Designing an antibody against a Hymenobacter BON domain

The binder covers a helical face of a BON domain-containing protein from Hymenobacter, along with a neighbouring loop. This surface mixes aromatic, aliphatic and charged side chains. The binder is an antibody Fv, with residues marked HC (heavy chain) or LC (light chain) and numbered sequentially along each chain. Every structure and binding effect here comes from computation, with nothing measured.

Target sequence: MSTPTRPPPGSPLCPPQPDFALAERIRNRYFWSASLNNQEIEVLVEKGHATLTGTVETWLDREQATYAAYDAGASFVDNDLLISPDHGL

Starting design: VH: QVQLQQSGPGLVKPSQTLSLTCAISGDSITNGLQSWNWIRQSPSRGLEWLGRILYMKIWINDYALSVKSRITINPDTSKNQFSLQLNSVTPEDTAVYYCARVDLLLDGVFDIWGQGTLVTVSS VL: DIQMTQSPSSLSASVGDRVTITCRASQTINKLLAWYQQKPGKAPKLLIYAADTLQSGVPSRFSGSGSGTDFTLTISSLQPEDFATYYCQQQQNSWTFGQGTKVEIK

A model of the two together, with the target as the first chain:
């Protein structure tokens, strides 16, 4: 959506890279999450659809990663994360 | 004590929609540490997970690839229930259908099951 | 999907026997493997999860082991109530089950 408050001349603010920006928002949520910031989560976004790959320690982490991607604005999340517990105990 | 009670018709004609309901007592369908699942069992396919829903401030769905094009699982929070709809059924969809709870703190295991409902797809 | 293969498909045993059932995954699942017991007309019952953790209320004669792709359920001394079908389930992604192992009285 274009806004009447377009920024000063010389700034290309209108056509962002929404998939790149969304991927950055998702990664930022993982970075600030106490449970996810030490996990190996890779994010790919195509046309608002996020694909999550890599590993997390628990099923709860896996689902929290899905929620965080939706909260960041993904229209669909394909969660391909695998569970890899640190200790097995 | 958590219990799952199933209901729905046991006979469905080919090409129609299979519909089942699972009522939850002793737990809430919006419990974010639990997911609510459908599984079926037949002689030809054995035990087969079909899909699940999970509430984490929003509803999150996940469906098995084999049925993804035909399946819908919906919550009804006012009745503390969730449903299964499987479209365009064939006789190969004849099975005992179970609803089941997955406890996310136990690493994704089915710890509580409904009683099972035999659904026969036949003309 | 991760395929789960159980062996044997059936076995006959006497009360008191040591029974061993194996389960193999088509790719590594770390320790994310559960075992279930099912009796005729009943839903499956969880016995073991995370390969070797015994569910509350399950008798200690049941034990599990394994990691990666190869897993084992052991019943150290078979009891009359243990005649049932046993299934393994991978707990990783798009959950799948083994085809079952029927334990019958000899």
């Amino acid at each position: 959506m274009s806004t009447p408050t377009r920024p000063p001349p010389g700034s290309p603010l209108c056509p962002p890279q929404p998939d790149f920006a969304l991927a950055e928002r998702i990664r930022n949520r993982y970075f600030w999450s106490a449970s996810l910031n030490n996990q190996e989560i890779e994010v790919l976004v195509e046309k608002g659809h996020a694909t999550l790959t890599g590993t997390v320690e628990t099923w709860l982490d896996r689902e929290q990663a899905t929620y965080a991607a939706y909260d960041a604005g993904a229209s669909f999340v394909d969660n391909d994360l695998l569970i890899s517990p640190d200790h097995g105990l | 004590q958590v219990q799952l009670q199933q209901s729905g018709p046991g006979l469905v004609k080919p090409s129609q929609t299979l519909s089942l309901t699972c009522a939850i007592s002793g737990d809430s369908i919006t419990n974010g540490l639990q997911s609510w699942n459908w599984i079926r069992q037949s002689p030809s396919r054995g035990l087969e997970w079909l899909g699940r829903i999970l509430y984490m401030k929003i509803w999150i769905n996940d469906y098995a690839l084999s049925v993804k094009s035909r399946i819908t699982i919906n919550p009804d929070t006012s009745k503390n229930q969730f449903s299964l709809q499987l479209n365009s059924v064939t006789p190969e969809d004849t099975a005992v259908y179970y609803c089941a709870r997955v406890d996310l703190l136990l690493d994704g295991v089915f710890d509580i099951w409904g009683q099972g409902t035999l659904v026969t797809v036949s003309s | 999907d991760i395929q789960m293969t159980q062996s044997p498909s059936s076995l006959s045993a006497s009360v008191g026997d040591r029974v061993t059932i194996t389960c193999r995954a088509s790719q590594t699942i770390n320790k994310l493997l559960a075992w279930y017991q099912q009796k005729p007309g009943k839903a499956p019952k969880l016995l073991i999860y995370a390969a070797d953790t015994l569910q509350s209320g399950v008798p200690s004669r049941f034990s599990g082991s394994g990691s990666g792709t190869d897993f084992t359920l052991t019943i150290s001394s078979l009891q009359p109530e243990d005649f049932a079908t046993y299934y393994c389930q991978q707990q990783q992604n798009s959950w799948t089950f083994g085809q079952g192992t029927k334990v019958e009285i000899k």

At the start, HC CDR-H2 lies along the target helix from E63 to Y70, while the LC loops reach target W59, R62 and I83. Residues without a chain label belong to the target. Each mutant is built on and compared with the reference, the best design so far.

Problem: What do HC R52K and HC I60S do together?

Solution: The modelled interaction gets weaker. Lysine keeps the arginine's salt bridge to E63 and its proximity to the like-charged R62. Serine gives up the isoleucine's packing on T66 and Y67. That loss is the likelier cause, though the substitutions are not tested separately.

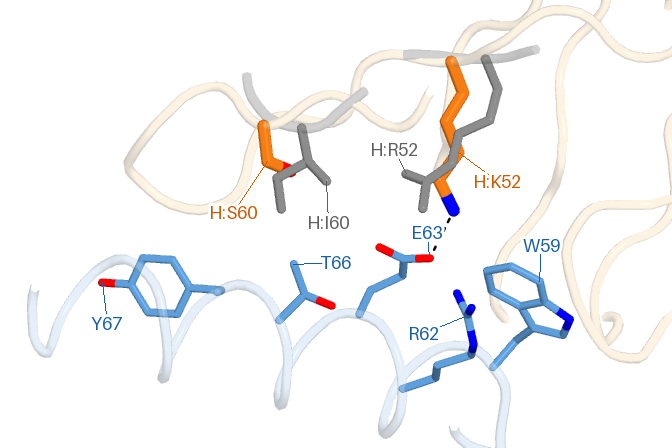
HC R52K and HC I60S near target R62, E63, T66 and Y67, with old side chains gray, new ones orange and target residues blue. Each close-up shows one of several predicted models, with close polar atoms joined by dashes; only those that persist from model to model count as bonds in the text.

Problem: How does HC I58Y fare?

Solution: It comes out behind in the prediction. The isoleucine rests against Y67 and Y70. The mutant cannot be placed reliably, so a poor fit for the larger ring is only a guess.

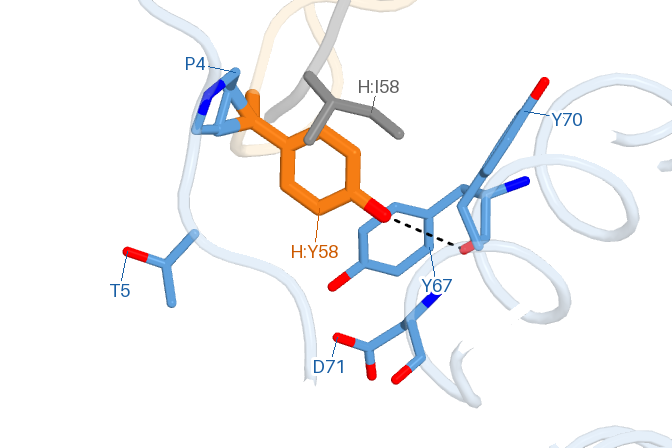
HC I58Y with target Y67, Y70 and D71.

Problem: What follows from HC L104I in CDR-H3?

Solution: Predicted affinity is lower. The leucine lies against E63, while the mutant's position is uncertain. Isoleucine branches closer to the backbone, which may suit this loop less well.

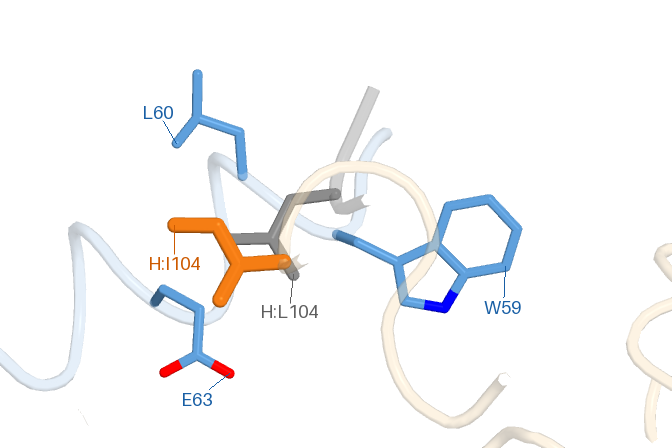
HC L104I with target W59, L60 and E63.

Problem: What is the effect of LC S94R in CDR-L3?

Solution: The predicted effect is positive. Serine has no lasting contact with the target, whereas the long, positively charged arginine forms a salt bridge with D80, which plausibly explains the gain. This mutant becomes the reference.

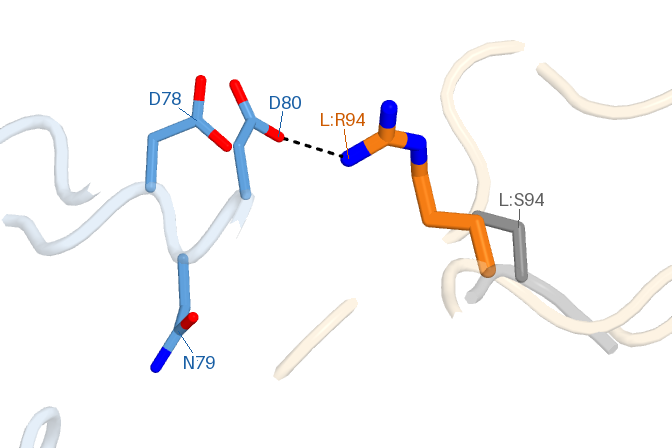
LC S94R with target D78, N79 and D80.

Problem: How does LC Q92G change the prediction?

Solution: The modelled interaction gets much weaker. Glutamine sits against L82 and I83 and hydrogen-bonds to the I83 backbone. The mutant yields no dependable binding geometry, but glycine has no side chain to supply that grip.

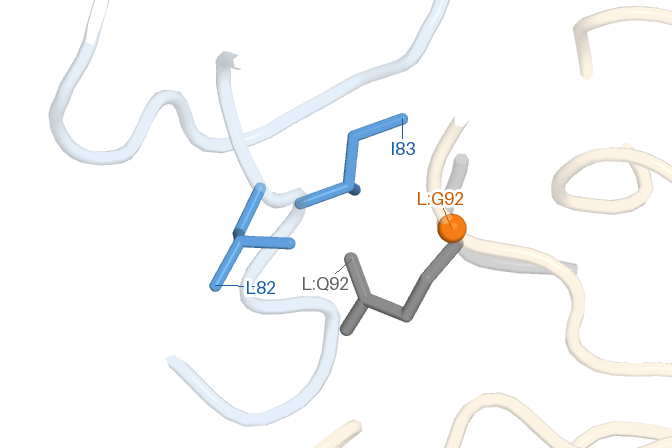
LC Q92G with target L82 and I83.

Problem: What happens with LC N93I?

Solution: Predicted affinity is about the same. The asparagine's hydrogen bond to R62 gives way to isoleucine packing on D80 and L82, and HC K68 loses contact with F76. Gains and losses seem to cancel, and the reference stays.

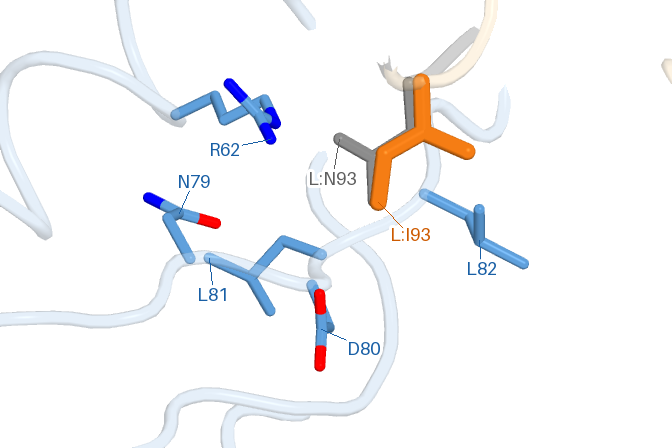
LC N93I with target R62, D80 and L82.

Problem: How do HC L54K and HC I60L fare as a pair?

Solution: They come out behind in the prediction. Lysine lies against E63 as leucine did, with no salt bridge despite the opposite charges. At HC 60, leucine keeps T66 but trades Y67 for Y70. Either substitution could be responsible.

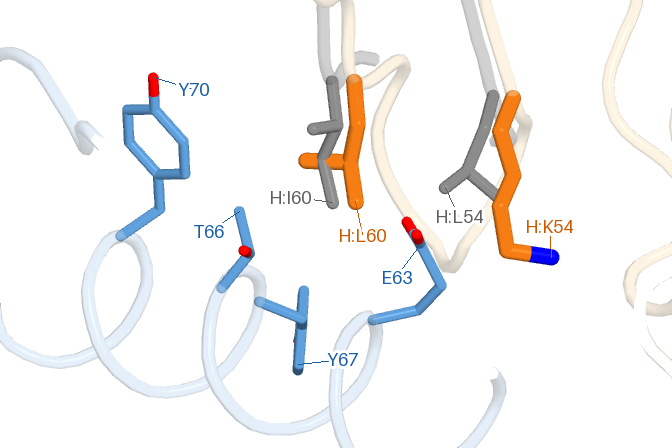
HC I60L and HC L54K with target E63, T66, Y67 and Y70.

Problem: What does LC K31N do in CDR-L1?

Solution: The predicted effect is roughly neutral. Neither side chain engages the target consistently. The hydrogen bond from LC N93 to R62 disappears at little apparent cost, and the substitution is not kept.

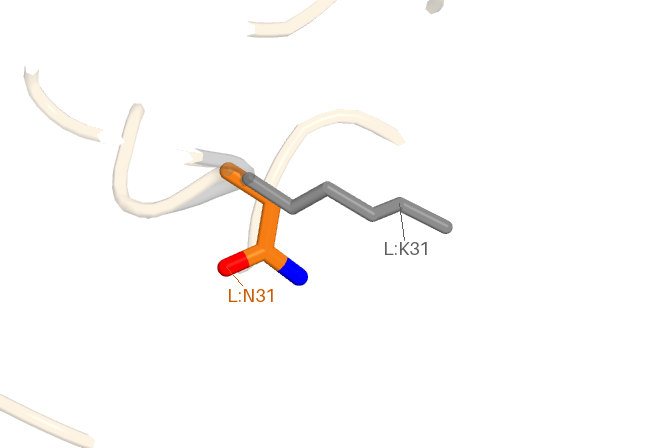
LC K31N, with no target residue near enough to be drawn.

Problem: What comes of combining HC K57L and LC N30V?

Solution: The pair comes out about level in the prediction. Leucine rests on Y67 as lysine did. Valine replaces the asparagine's hydrogen bond to the I83 backbone with packing on L82 and S84, and LC N93 gains a hydrogen bond to D80. Neither substitution is carried forward.

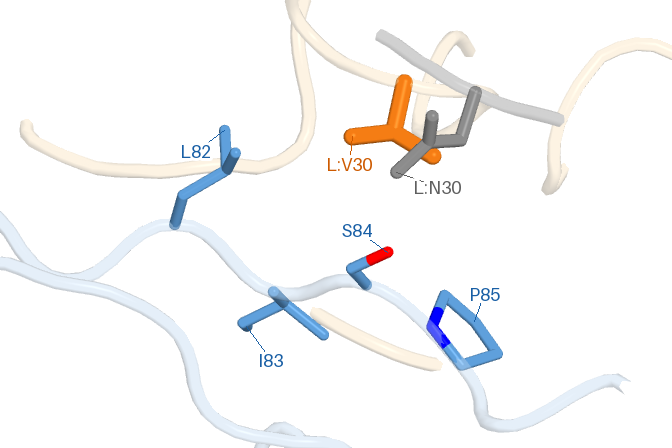
LC N30V with target L82, I83, S84 and P85.

Problem: How does the design respond to HC K57R with HC L105H?

Solution: Predicted affinity is lower. Arginine retains the packing on Y67, and neither residue at HC 105 holds a contact with the target. The contacts leave this result unexplained.

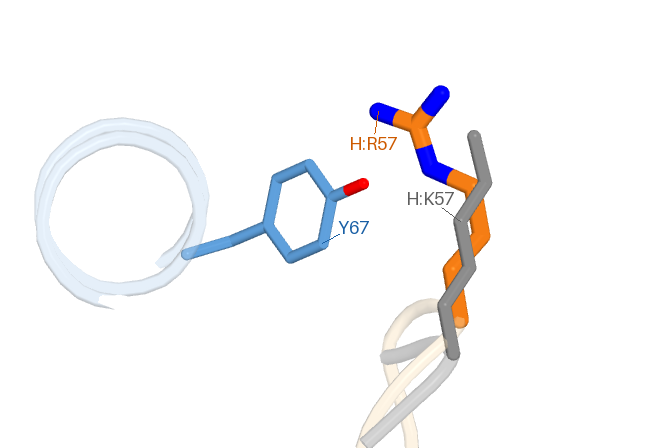
HC K57R with target Y67.

Problem: What do HC G108L and LC N93T do together?

Solution: The predicted effect is negative. Leucine packs on W59, which glycine only grazed, but threonine merely brushes R62 where asparagine made a hydrogen bond. LC L32 gains contact with P85, while LC N30 loses its bond to the I83 backbone. The lost bonds may contribute, though each also disappears in a neutral mutant.

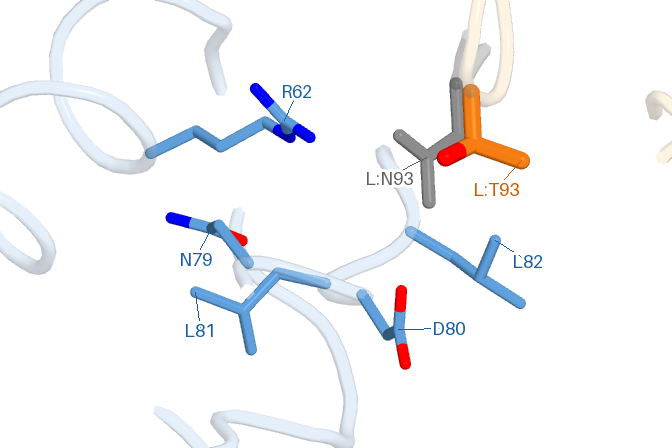
LC N93T with target R62, D80 and L82.

Problem: What is the effect of LC N93P?

Solution: The modelled interaction gets stronger. In place of the hydrogen bond to R62, proline nestles against W59, R62 and L82. HC D107 now packs on W59 and hydrogen-bonds to its backbone, while HC K68 leaves F76. Since isoleucine brought no gain, the ring's shape or rigidity probably matters more than nonpolar character alone. This mutant is the new reference.

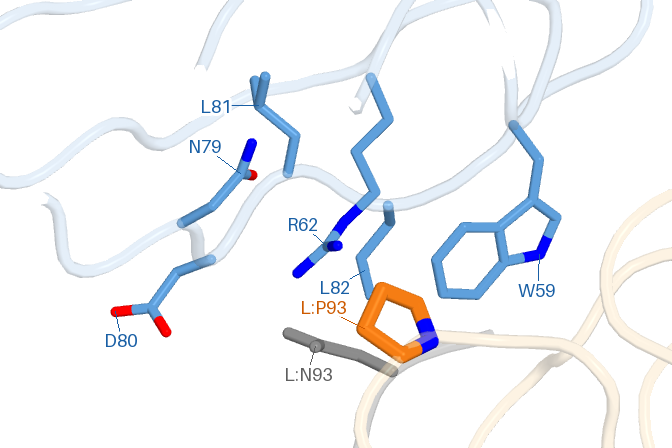
LC N93P with target W59, R62 and L82.

Problem: How do HC R52Y and HC D107G fare together?

Solution: They come out ahead in the prediction. Tyrosine replaces the salt bridge to E63 with a hydrogen bond and packing, and removes a positive charge near R62. Glycine loses the aspartate's packing on W59 but hydrogen-bonds to that residue through its own backbone. Elsewhere, LC L32 reaches P85, LC R94 comes near the like-charged R62, and HC L104 leaves E63. Reduced repulsion at HC 52 may help, but the credit belongs to the pair, and both substitutions enter the reference.

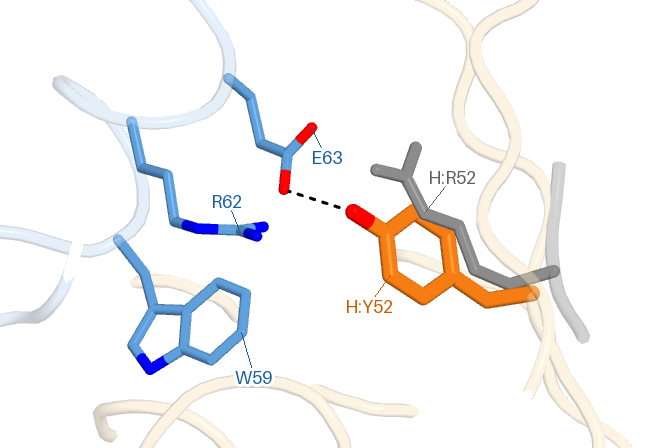
HC R52Y with target W59, R62 and E63.

Problem: What follows from LC K31N with LC P93K?

Solution: The modelled interaction gets weaker. The asparagine just skims P85. Lysine at LC 93 forms a salt bridge with D80 and keeps L82, but gives up the proline's packing on W59 and R62. HC G107 loses its bond to W59, LC L32 leaves P85, and LC R94 moves away from R62. As LC K31N was neutral earlier, replacing the proline is the likelier cause.

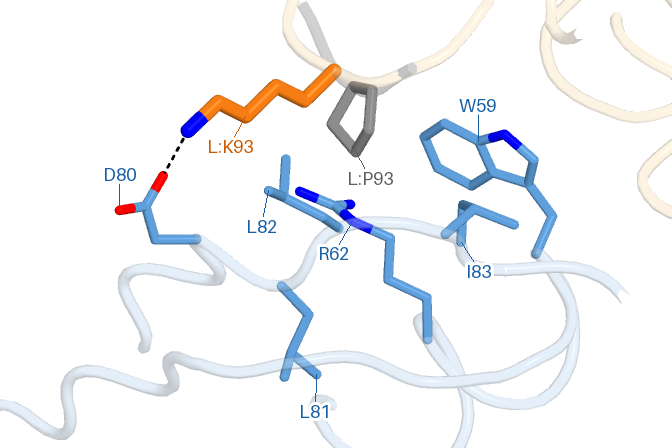
LC P93K with target W59, R62, D80 and L82.

Problem: What happens when LC L32N accompanies LC Q92G?

Solution: Predicted affinity is far lower. The asparagine keeps the leucine's contact with I83 and adds a hydrogen bond to its backbone, but loses P85. Glycine abandons L82 and I83 and only brushes W59, while LC P93 comes off W59 and R62. The new bond apparently cannot stand in for the glutamine.

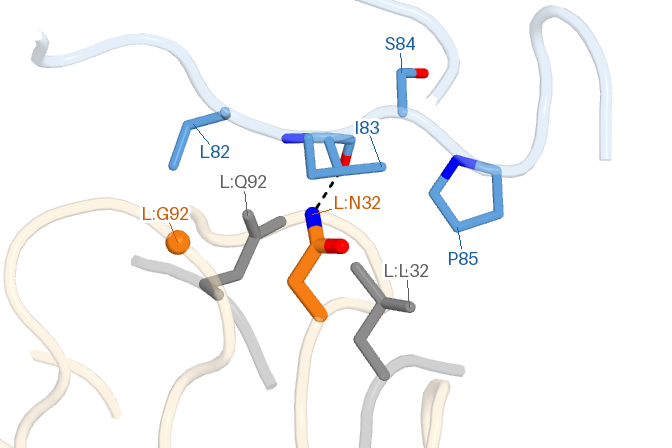
LC Q92G and LC L32N with target L82, I83, S84 and P85.

Problem: What does HC L104F do?

Solution: The modelled interaction is essentially unchanged. Leucine now lies on W59 and L60, and phenylalanine keeps both while also reaching E63. There seems to be room for the ring but no reward, so leucine stays.

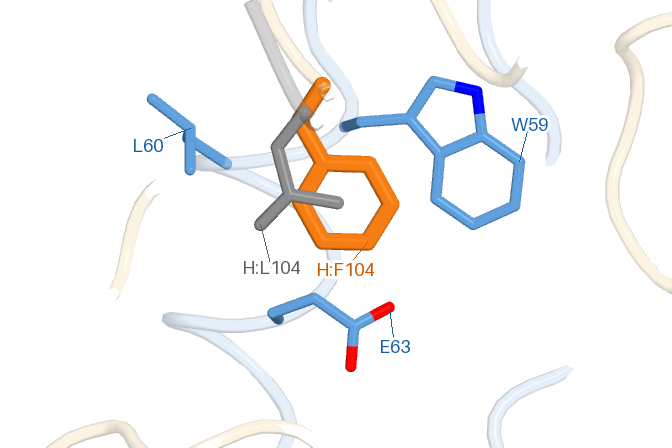
HC L104F with target W59, L60 and E63.

Problem: How does LC Q92G alone fare in the current reference?

Solution: The predicted effect is negative. The packing on L82 and I83 and the bond to the I83 backbone vanish, leaving a glancing touch on W59. LC N30 picks up P85, but LC P93 loses W59. This suggests that the glutamine both holds the target loop and helps seat its neighbour.

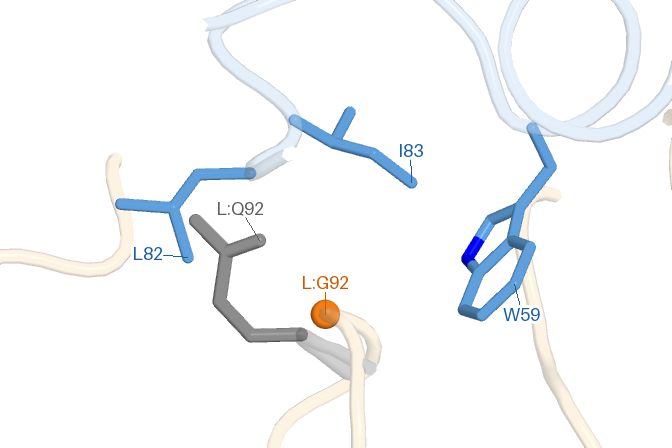
LC Q92G with target W59, L82 and I83.

The best design carries HC R52Y, HC D107G, LC N93P and LC S94R. It comes out far ahead of the start in the prediction, with a confidently modelled interface.

Final design: VH: QVQLQQSGPGLVKPSQTLSLTCAISGDSITNGLQSWNWIRQSPSRGLEWLGYILYMKIWINDYALSVKSRITINPDTSKNQFSLQLNSVTPEDTAVYYCARVDLLLGGVFDIWGQGTLVTVSS VL: DIQMTQSPSSLSASVGDRVTITCRASQTINKLLAWYQQKPGKAPKLLIYAADTLQSGVPSRFSGSGSGTDFTLTISSLQPEDFATYYCQQQQPRWTFGQGTKVEIK

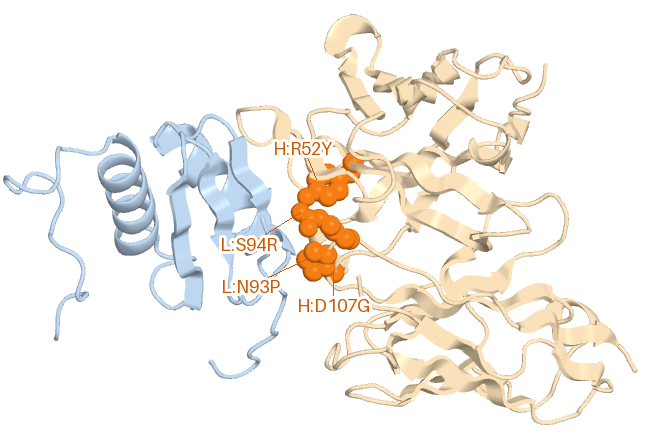
The whole final complex, with the target pale blue, the binder pale orange and side chains that differ from the start as orange spheres.

On the target's loop side, the predictions favor glutamine at LC 92 to grip L82 and I83, and proline at LC 93 to fit against W59, R62 and L82. They also favor arginine at LC 94, which in the final model forms salt bridges with both D78 and D80. LC Q91, LC W95 and HC L104 also meet W59.

Along the helix, they favor tyrosine at HC 52 against E63, together with glycine at HC 107. Nonpolar side chains at HC 54, 56, 58 and 60 cover the stretch from E63 to Y70, and HC 104 accepts leucine or phenylalanine.

The predictions argue most strongly against glycine at LC 92, and also against tyrosine at HC 58 and isoleucine at HC 104. Replacing HC I60 or LC P93 looks risky, although those substitutions come only in pairs. An added salt bridge or a larger side chain is no guarantee of higher predicted affinity, especially when existing packing is given up for it.